# Reshaping a minibinder's interface with a nucleotidyltransferase substrate binding protein

The target, a nucleotidyltransferase substrate binding protein from Eubacteriales: MLQKIEHYISALAQLEQAVAIYQKSQQDALYRDGLIQRFEFTVELAWKSIKEYLEDQGSTTPIATPRAVLKEAFAAGVIQDAEEWNKIITARNITSHVYDEKTAEDVAAQICNDFLPLLKALGKFYCD

The starting design, a 64-residue minibinder: MILEVVKEYIGKSKRAAKKAERFLRRHEKRLGGKMSREEAIEVGKVLFEIFREIIEYDLEEENQ

The predicted pose of the binder on its target:
Amino acid sequence: MLQKIEHYISALAQLEQAVAIYQKSQQDALYRDGLIQRFEFTVELAWKSIKEYLEDQGSTTPIATPRAVLKEAFAAGVIQDAEEWNKIITARNITSHVYDEKTAEDVAAQICNDFLPLLKALGKFYCD
Amino acid sequence: MILEVVKEYIGKSKRAAKKAERFLRRHEKRLGGKMSREEAIEVGKVLFEIFREIIEYDLEEENQ
Repeated sequence: MLQKIEHYISALAQLEQAVAIYQKSQQDALYRDGLIQRFEFTVELAWKSIKEYLEDQGSTTPIATPRAVLKEAFAAGVIQDAEEWNKIITARNITSHVYDEKTAEDVAAQICNDFLPLLKALGKFYCD
Repeated sequence: MILEVVKEYIGKSKRAAKKAERFLRRHEKRLGGKMSREEAIEVGKVLFEIFREIIEYDLEEENQ
């Protein structure tokens, strides 16, 4: 298994646990912000592992940005929901800056309800 | 005390240290107020678990 893919699968497992912990904590802000940090790292590894995978499959296109990687991933059938993945990138960019409590709450809800299924689908793609 | 040890470990990566500082600042009241020993341990565990993986990844990238 390729190195970035191994890191992605590990980060995804930790993200899944962080979602469960956050929900059990009744949305405690400490665990919410921990969840957001795990999401940032998992998304970083999502596009880096996809880039590694595409290069291993013979891609020679220079791929310099997360959105460019995701565009090629969609064309190659690695991901199915390019528009939703763009929302994942937007949310990660928001969390990489200072954000208020409402933004943190909104992003945490999106991670749990909207983004985690897509991140899990990528993990499943690597494992079949 | 456990927070200090965790902070020193996190300092091995500049980006992890910066992210940890932002995280701690968001919880400044909880962390800077009178916190029980149990709360301090829990916060230290959360920080260590989150940033250990990031630090290990960053150190691997530096050694390639």

The site was mostly helical. Target Leu30, Tyr31 and Gly34 formed one packing surface, and Phe41 and Leu45 another. Around them lay the target's acidic Asp28, Asp33, Glu40, Glu44 and Glu101 and its basic Lys4 and Arg38. The binder's second helix met the acids with arginines and a lysine, while its third helix supplied much of the packing.

Every structure and binding effect described here was computed, not measured. Each variant was built on and compared with the template, the best design so far, which stayed in place until a variant surpassed it.

## The charged rim and the packing surfaces

Changing Arg30 to Glu and Tyr57 to Trp was likely a major setback. Binder Arg30 had formed a salt bridge with target Asp28 and rested against Leu30, whereas glutamate, with the same charge as Asp28, found no stable partner. Trp57 kept target His7 and Leu45 and reached Lys48, but gave up Lys4 and Phe41. Either change could have been responsible.

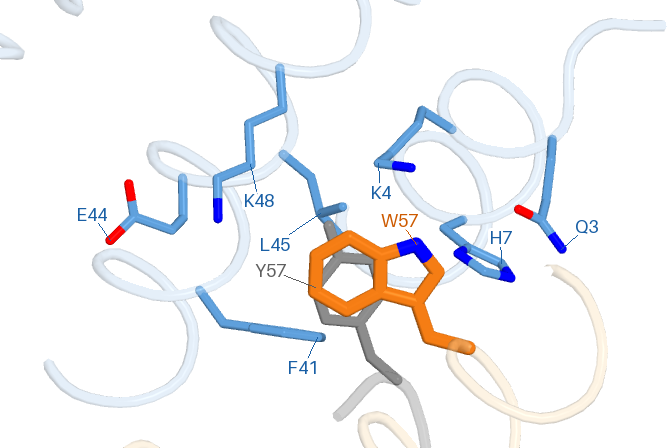
Tyr57 to Trp near target His7, Phe41 and Leu45, with the old side chain gray, the new one orange and target residues blue. Each close-up shows one of several predicted models, with close polar atoms joined by dashes; the text goes by what most predictions agree on, which may be fewer bonds.

The predicted effect of His27 to Lys, Arg30 to Leu, Ile50 to Lys and Glu61 to Tyr on binding was strongly detrimental. The variant could not be placed reliably, so its contacts were unknown. It had discarded a hydrogen bond to target Asp33 and salt bridges to Asp28 and Lys4, and put a charge where binder Ile50 had covered target Gly34.

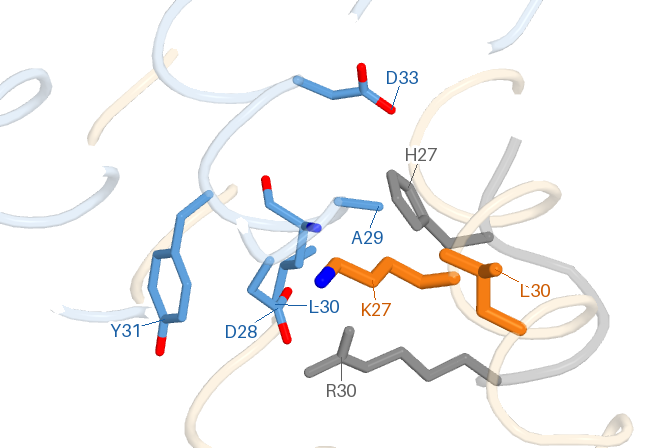
Arg30 to Leu and His27 to Lys near target Asp28, Leu30 and Asp33, with the variant laid onto the earlier pose.

Pairing Arg30 to Ile with Glu42 to Tyr was worth a look, because it impaired modelled binding. Tyr42 lay across target Leu30, Tyr31 and Gly34, where glutamate had engaged only Tyr31, but Ile30 could not keep the bridge to target Asp28. The binder also shifted, separating its Arg15 from target Glu44. The lost charge pairs may have outweighed the added packing.

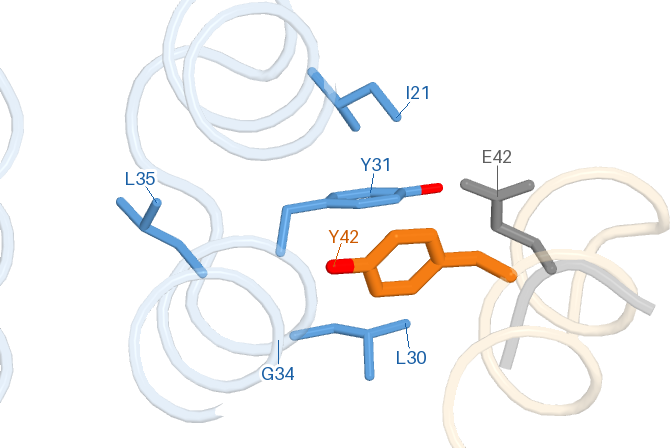
Glu42 to Tyr beside target Leu30, Tyr31 and Gly34, with the old binder laid onto the new pose.

Ile50 to Trp was probably a step backward. Isoleucine had sat against target Gly34, and tryptophan added Leu30, Tyr31 and Arg38. Because glycine lets a neighboring helix come close, a large ring may have fitted poorly here despite its wider reach.

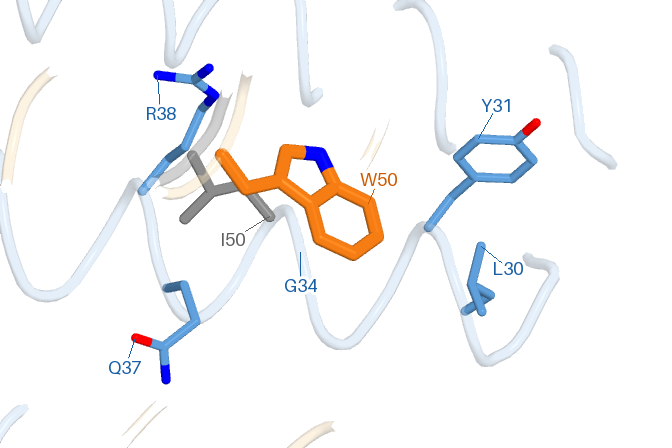
Ile50 to Trp among target Leu30, Tyr31, Gly34 and Arg38.

Together, Arg26 to Tyr, Ile54 to Leu, Tyr57 to Phe and Glu61 to Asp had a very unfavorable effect on computed binding. No dependable pose emerged. Binder Arg26 had bridged target Asp33 and Glu101, Ile54 and Tyr57 had shared target Phe41, and Glu61 had paired with target Lys4. Three changes were conservative, but their shares of the damage could not be separated.

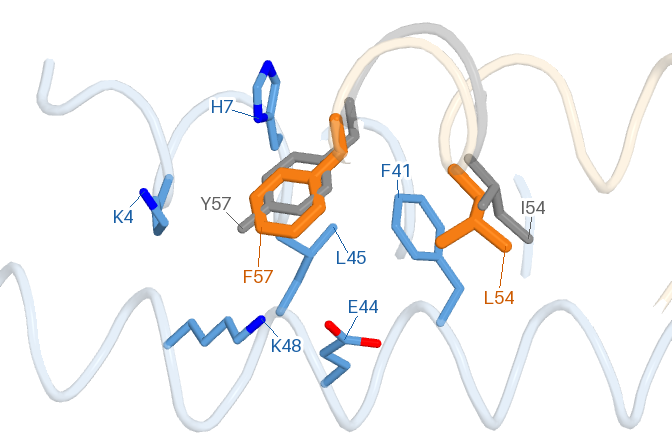
Tyr57 to Phe and Ile54 to Leu near target His7, Phe41 and Leu45.

Arg26 to Asn merited attention, because it left predicted binding about the same. The shorter side chain only grazed the target, losing the bridges to Asp33 and Glu101 and a hydrogen bond to the Tyr99 backbone. Relief from repulsion by target Arg32 may have compensated, as may new packing of binder Arg22 against target Ser96 and His97.

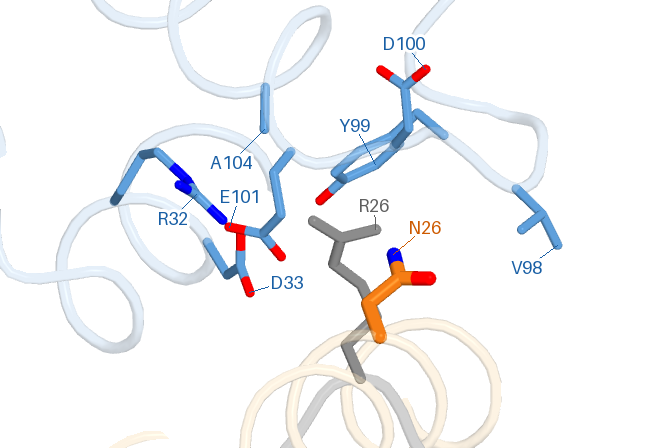
Arg26 to Asn near target Arg32, Asp33, Tyr99 and Glu101.

## Along the binder's third helix

Val43 to Arg was likely a setback. Both binder side chains leaned on target Leu30, so the contacts offered little explanation. A charged group may have been a poorer neighbor for leucine than compact, nonpolar valine.

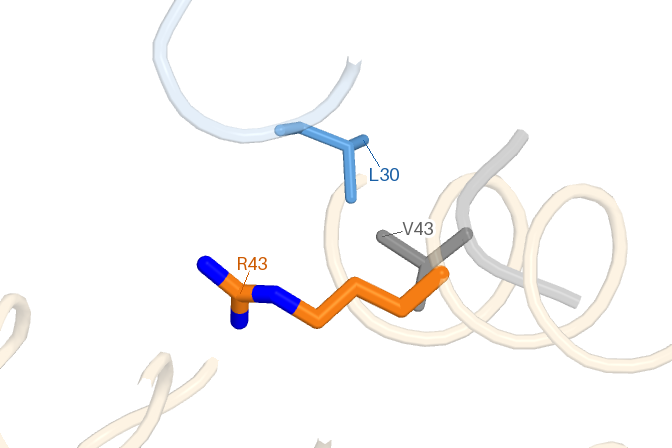
Binder Val43 to Arg beside target Leu30.

The effect of Phe51 to Ala on modelled binding was detrimental. Phenylalanine had merely brushed target Gln37, and alanine made no lasting contact. So small a loss at the interface suggested that the ring might have supported the binder's own fold.

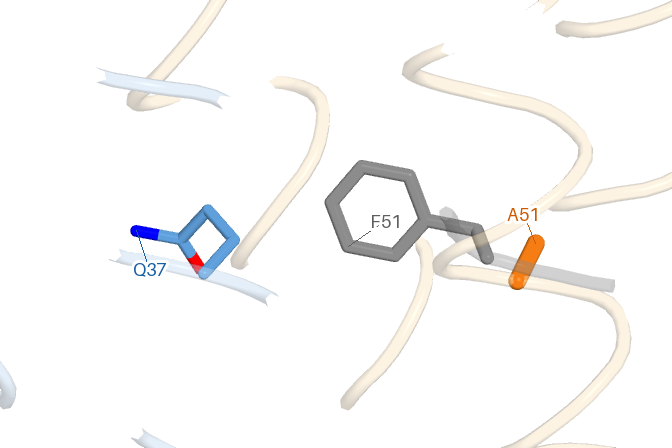
Phe51 to Ala beside target Gln37.

Glu42 to Trp was worth a look, because it improved predicted binding, and this variant became the template. Glutamate had touched and hydrogen-bonded to target Tyr31. Tryptophan spread over target Ala18, Leu30, Tyr31, Gly34 and Arg38 and hydrogen-bonded to the Leu30 backbone. A broad ring with a hydrogen bond donor apparently suited this patch, enough to offset a shift in pose that broke the bridge from binder Arg15 to target Glu44.

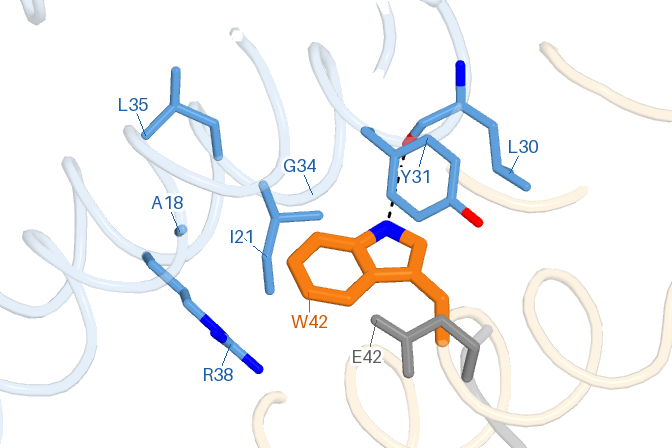
Glu42 to Trp among target Ala18, Leu30, Tyr31 and Arg38, with the old binder laid onto the new pose.

Combining Val46 to Ala with Asn63 to Tyr was likely a large step backward. Binder position 46 touched the target only lightly before and after. Asn63 had met target Pro66, and tyrosine added extensive contacts, including hydrogen bonds to Glu44 and Trp47. Binder Trp42, however, lost its bond to the target backbone. The contacts did not readily explain so large a decline.

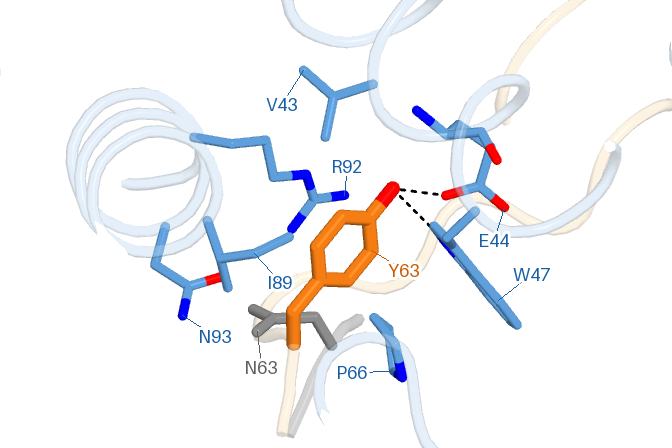
Asn63 to Tyr among target Glu44, Trp47, Pro66 and Arg92.

## The middle of the site, from target Leu30 to Phe41

The effect of Phe23 to Tyr and Glu53 to Ile on computed binding was favorable, and both entered the template. Tyr23 kept the packing against target Leu30 and Asp33 and added a hydrogen bond to the Leu30 backbone. Ile53 surrendered a hydrogen bond to target Gln37 but gave Phe41 a nonpolar neighbor. Binder Arg15 also regained target Glu44. Either change might have driven the gain.

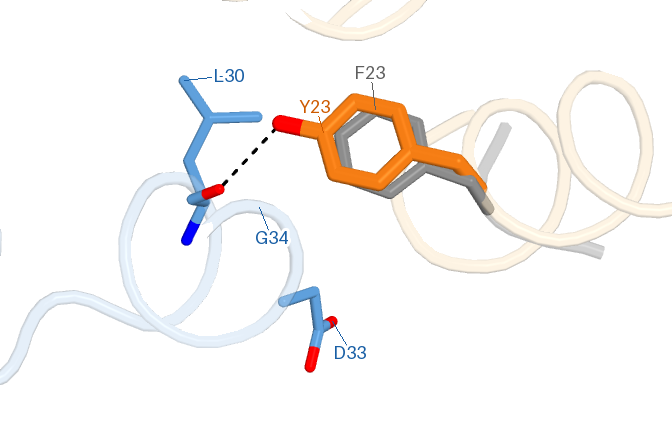
Phe23 to Tyr beside target Leu30, Asp33 and Gly34.

The set of Tyr23 to Phe, Ile50 to Thr, Ile53 to Pro and Ile55 to Val deserved a look, because it strengthened predicted binding, making this variant the template. Restoring Phe23 removed the new hydrogen bond, which was evidently dispensable here. In a shifted pose, Thr50 lay against target Gly34 and Gln37 instead of Gln37 and Phe41, while Pro53 kept target Phe41 and added Gln14. Position 55 remained without a steady partner, and binder Trp42 gained a hydrogen bond to target Tyr31. Proline can bend a helix and may have helped reseat this one, though no change was isolated.

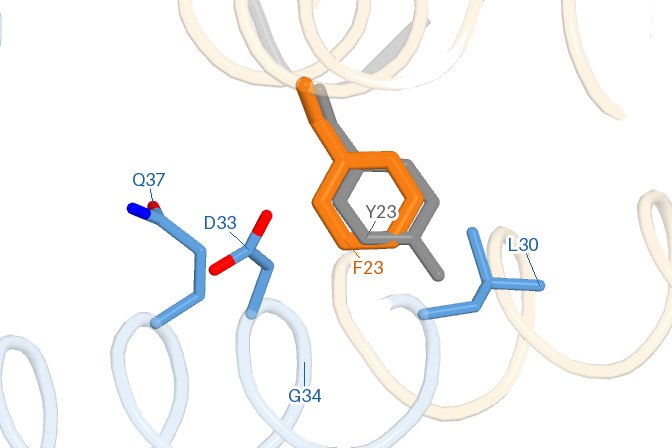
Tyr23 to Phe near target Leu30, Asp33 and Gln37.

## Salt bridges around the site

Glu61 to His was likely a severe setback. A salt bridge with target Lys4 gave way to a hydrogen bond with Gln3. Mostly neutral histidine apparently could not replace the charge pair holding this end of the binder's helix.

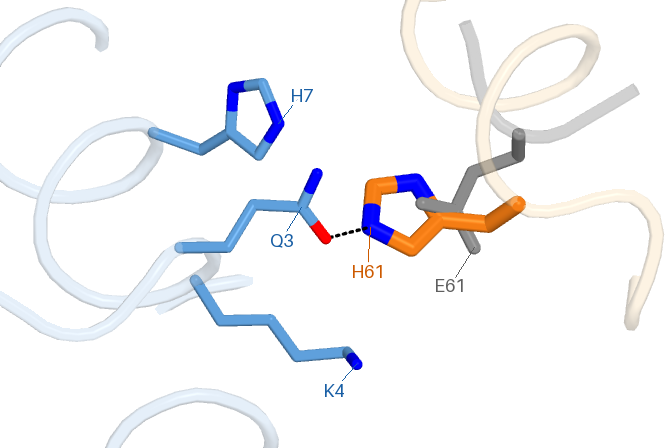
Glu61 to His near target Gln3, Lys4 and His7.

The effect of Lys19 to Tyr on modelled binding was strongly detrimental. Lysine had paired with target Glu40, whereas tyrosine made only a backbone hydrogen bond to Gln37. Binder Arg22 took up Glu40, but binder Trp42 lost its hydrogen bond and Val46 its packing at target Leu30 and Tyr31. The original bridge may therefore have helped align the wider interface.

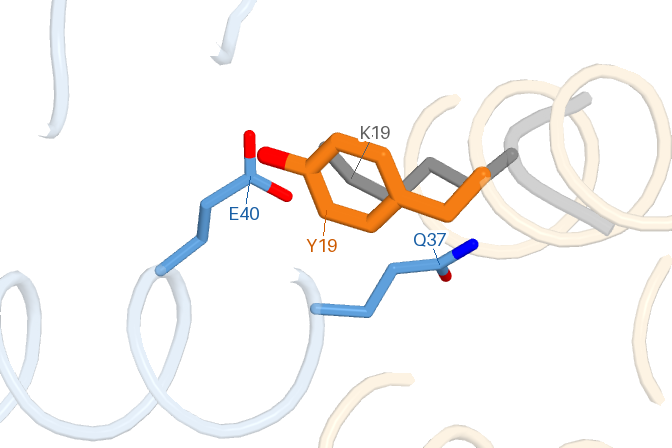
Lys19 to Tyr beside target Gln37 and Glu40.

Combining Arg15 to Glu, His27 to Ser, Val46 to Ala and Ile54 to Val was worth examining, because it greatly impaired predicted binding. The charge reversal removed the bridge to target Glu44, and Ser27 lost histidine's packing and its bond to target Asp33. Ala46 kept target Leu30 but lost Tyr31, while Val54 still met target Phe41. Several losses probably added up.

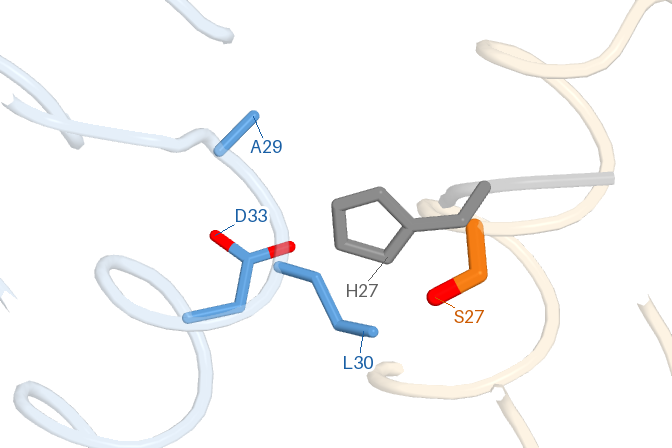
His27 to Ser near target Ala29, Leu30 and Asp33.

Changing Arg15 to Lys, Arg26 to Asn, Phe51 to Ile and Ile54 to Arg was likely a major setback. Lys15 sat near the like charge of target Lys48, and Arg54 took over the bridge to target Glu44 while staying against Phe41. Asn26 kept only packing with target Tyr99, Ile51 scarcely reached target Gln37, and binder His27 lost its bond to target Asp33. Asn26 alone had been tolerated on an earlier template, which pointed tentatively to the other changes or their combination.

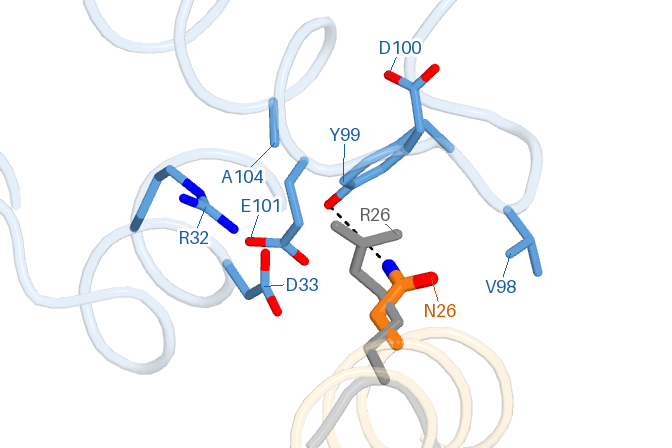
Arg26 to Asn among target Arg32, Asp33, Tyr99 and Glu101.

## The whole interface

The best design overall: MILEVVKEYIGKSKRAAKKAERFLRRHEKRLGGKMSREEAIWVGKVLFETFRPIVEYDLEEENQ

It carried Glu42 to Trp, Ile50 to Thr, Glu53 to Pro and Ile55 to Val. Its interface was modelled with confidence, and its predicted binding was far better than that of the starting design.

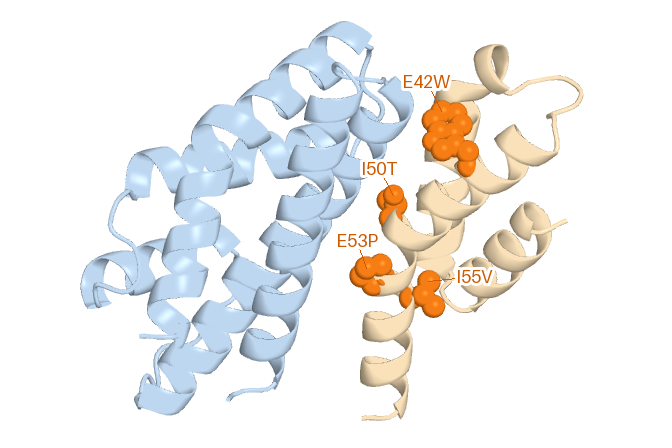
The final complex, with the target pale blue, the binder pale orange and side chains that differ from the start as orange spheres.

The predictions favored a binder with tryptophan at position 42 against target Leu30 and Tyr31, the only change that helped when made alone. The best design surrounded that patch with Phe23 and Val46, and covered target Phe41 with Pro53, Ile54 and Tyr57. A compact residue at binder position 50 and an uncharged one at 53 were favored, though only in combinations.

Around this packing, the predictions favored complementary charges, most clearly binder Lys19 opposite target Glu40 and binder Glu61 opposite target Lys4. Combined changes gave weaker support for keeping binder Arg15, His27 and Arg30 opposite target Glu44, Asp33 and Asp28. The predictions argued against tryptophan at binder position 50, arginine at 43, trimming Phe51, and assuming that more contacts make a better design.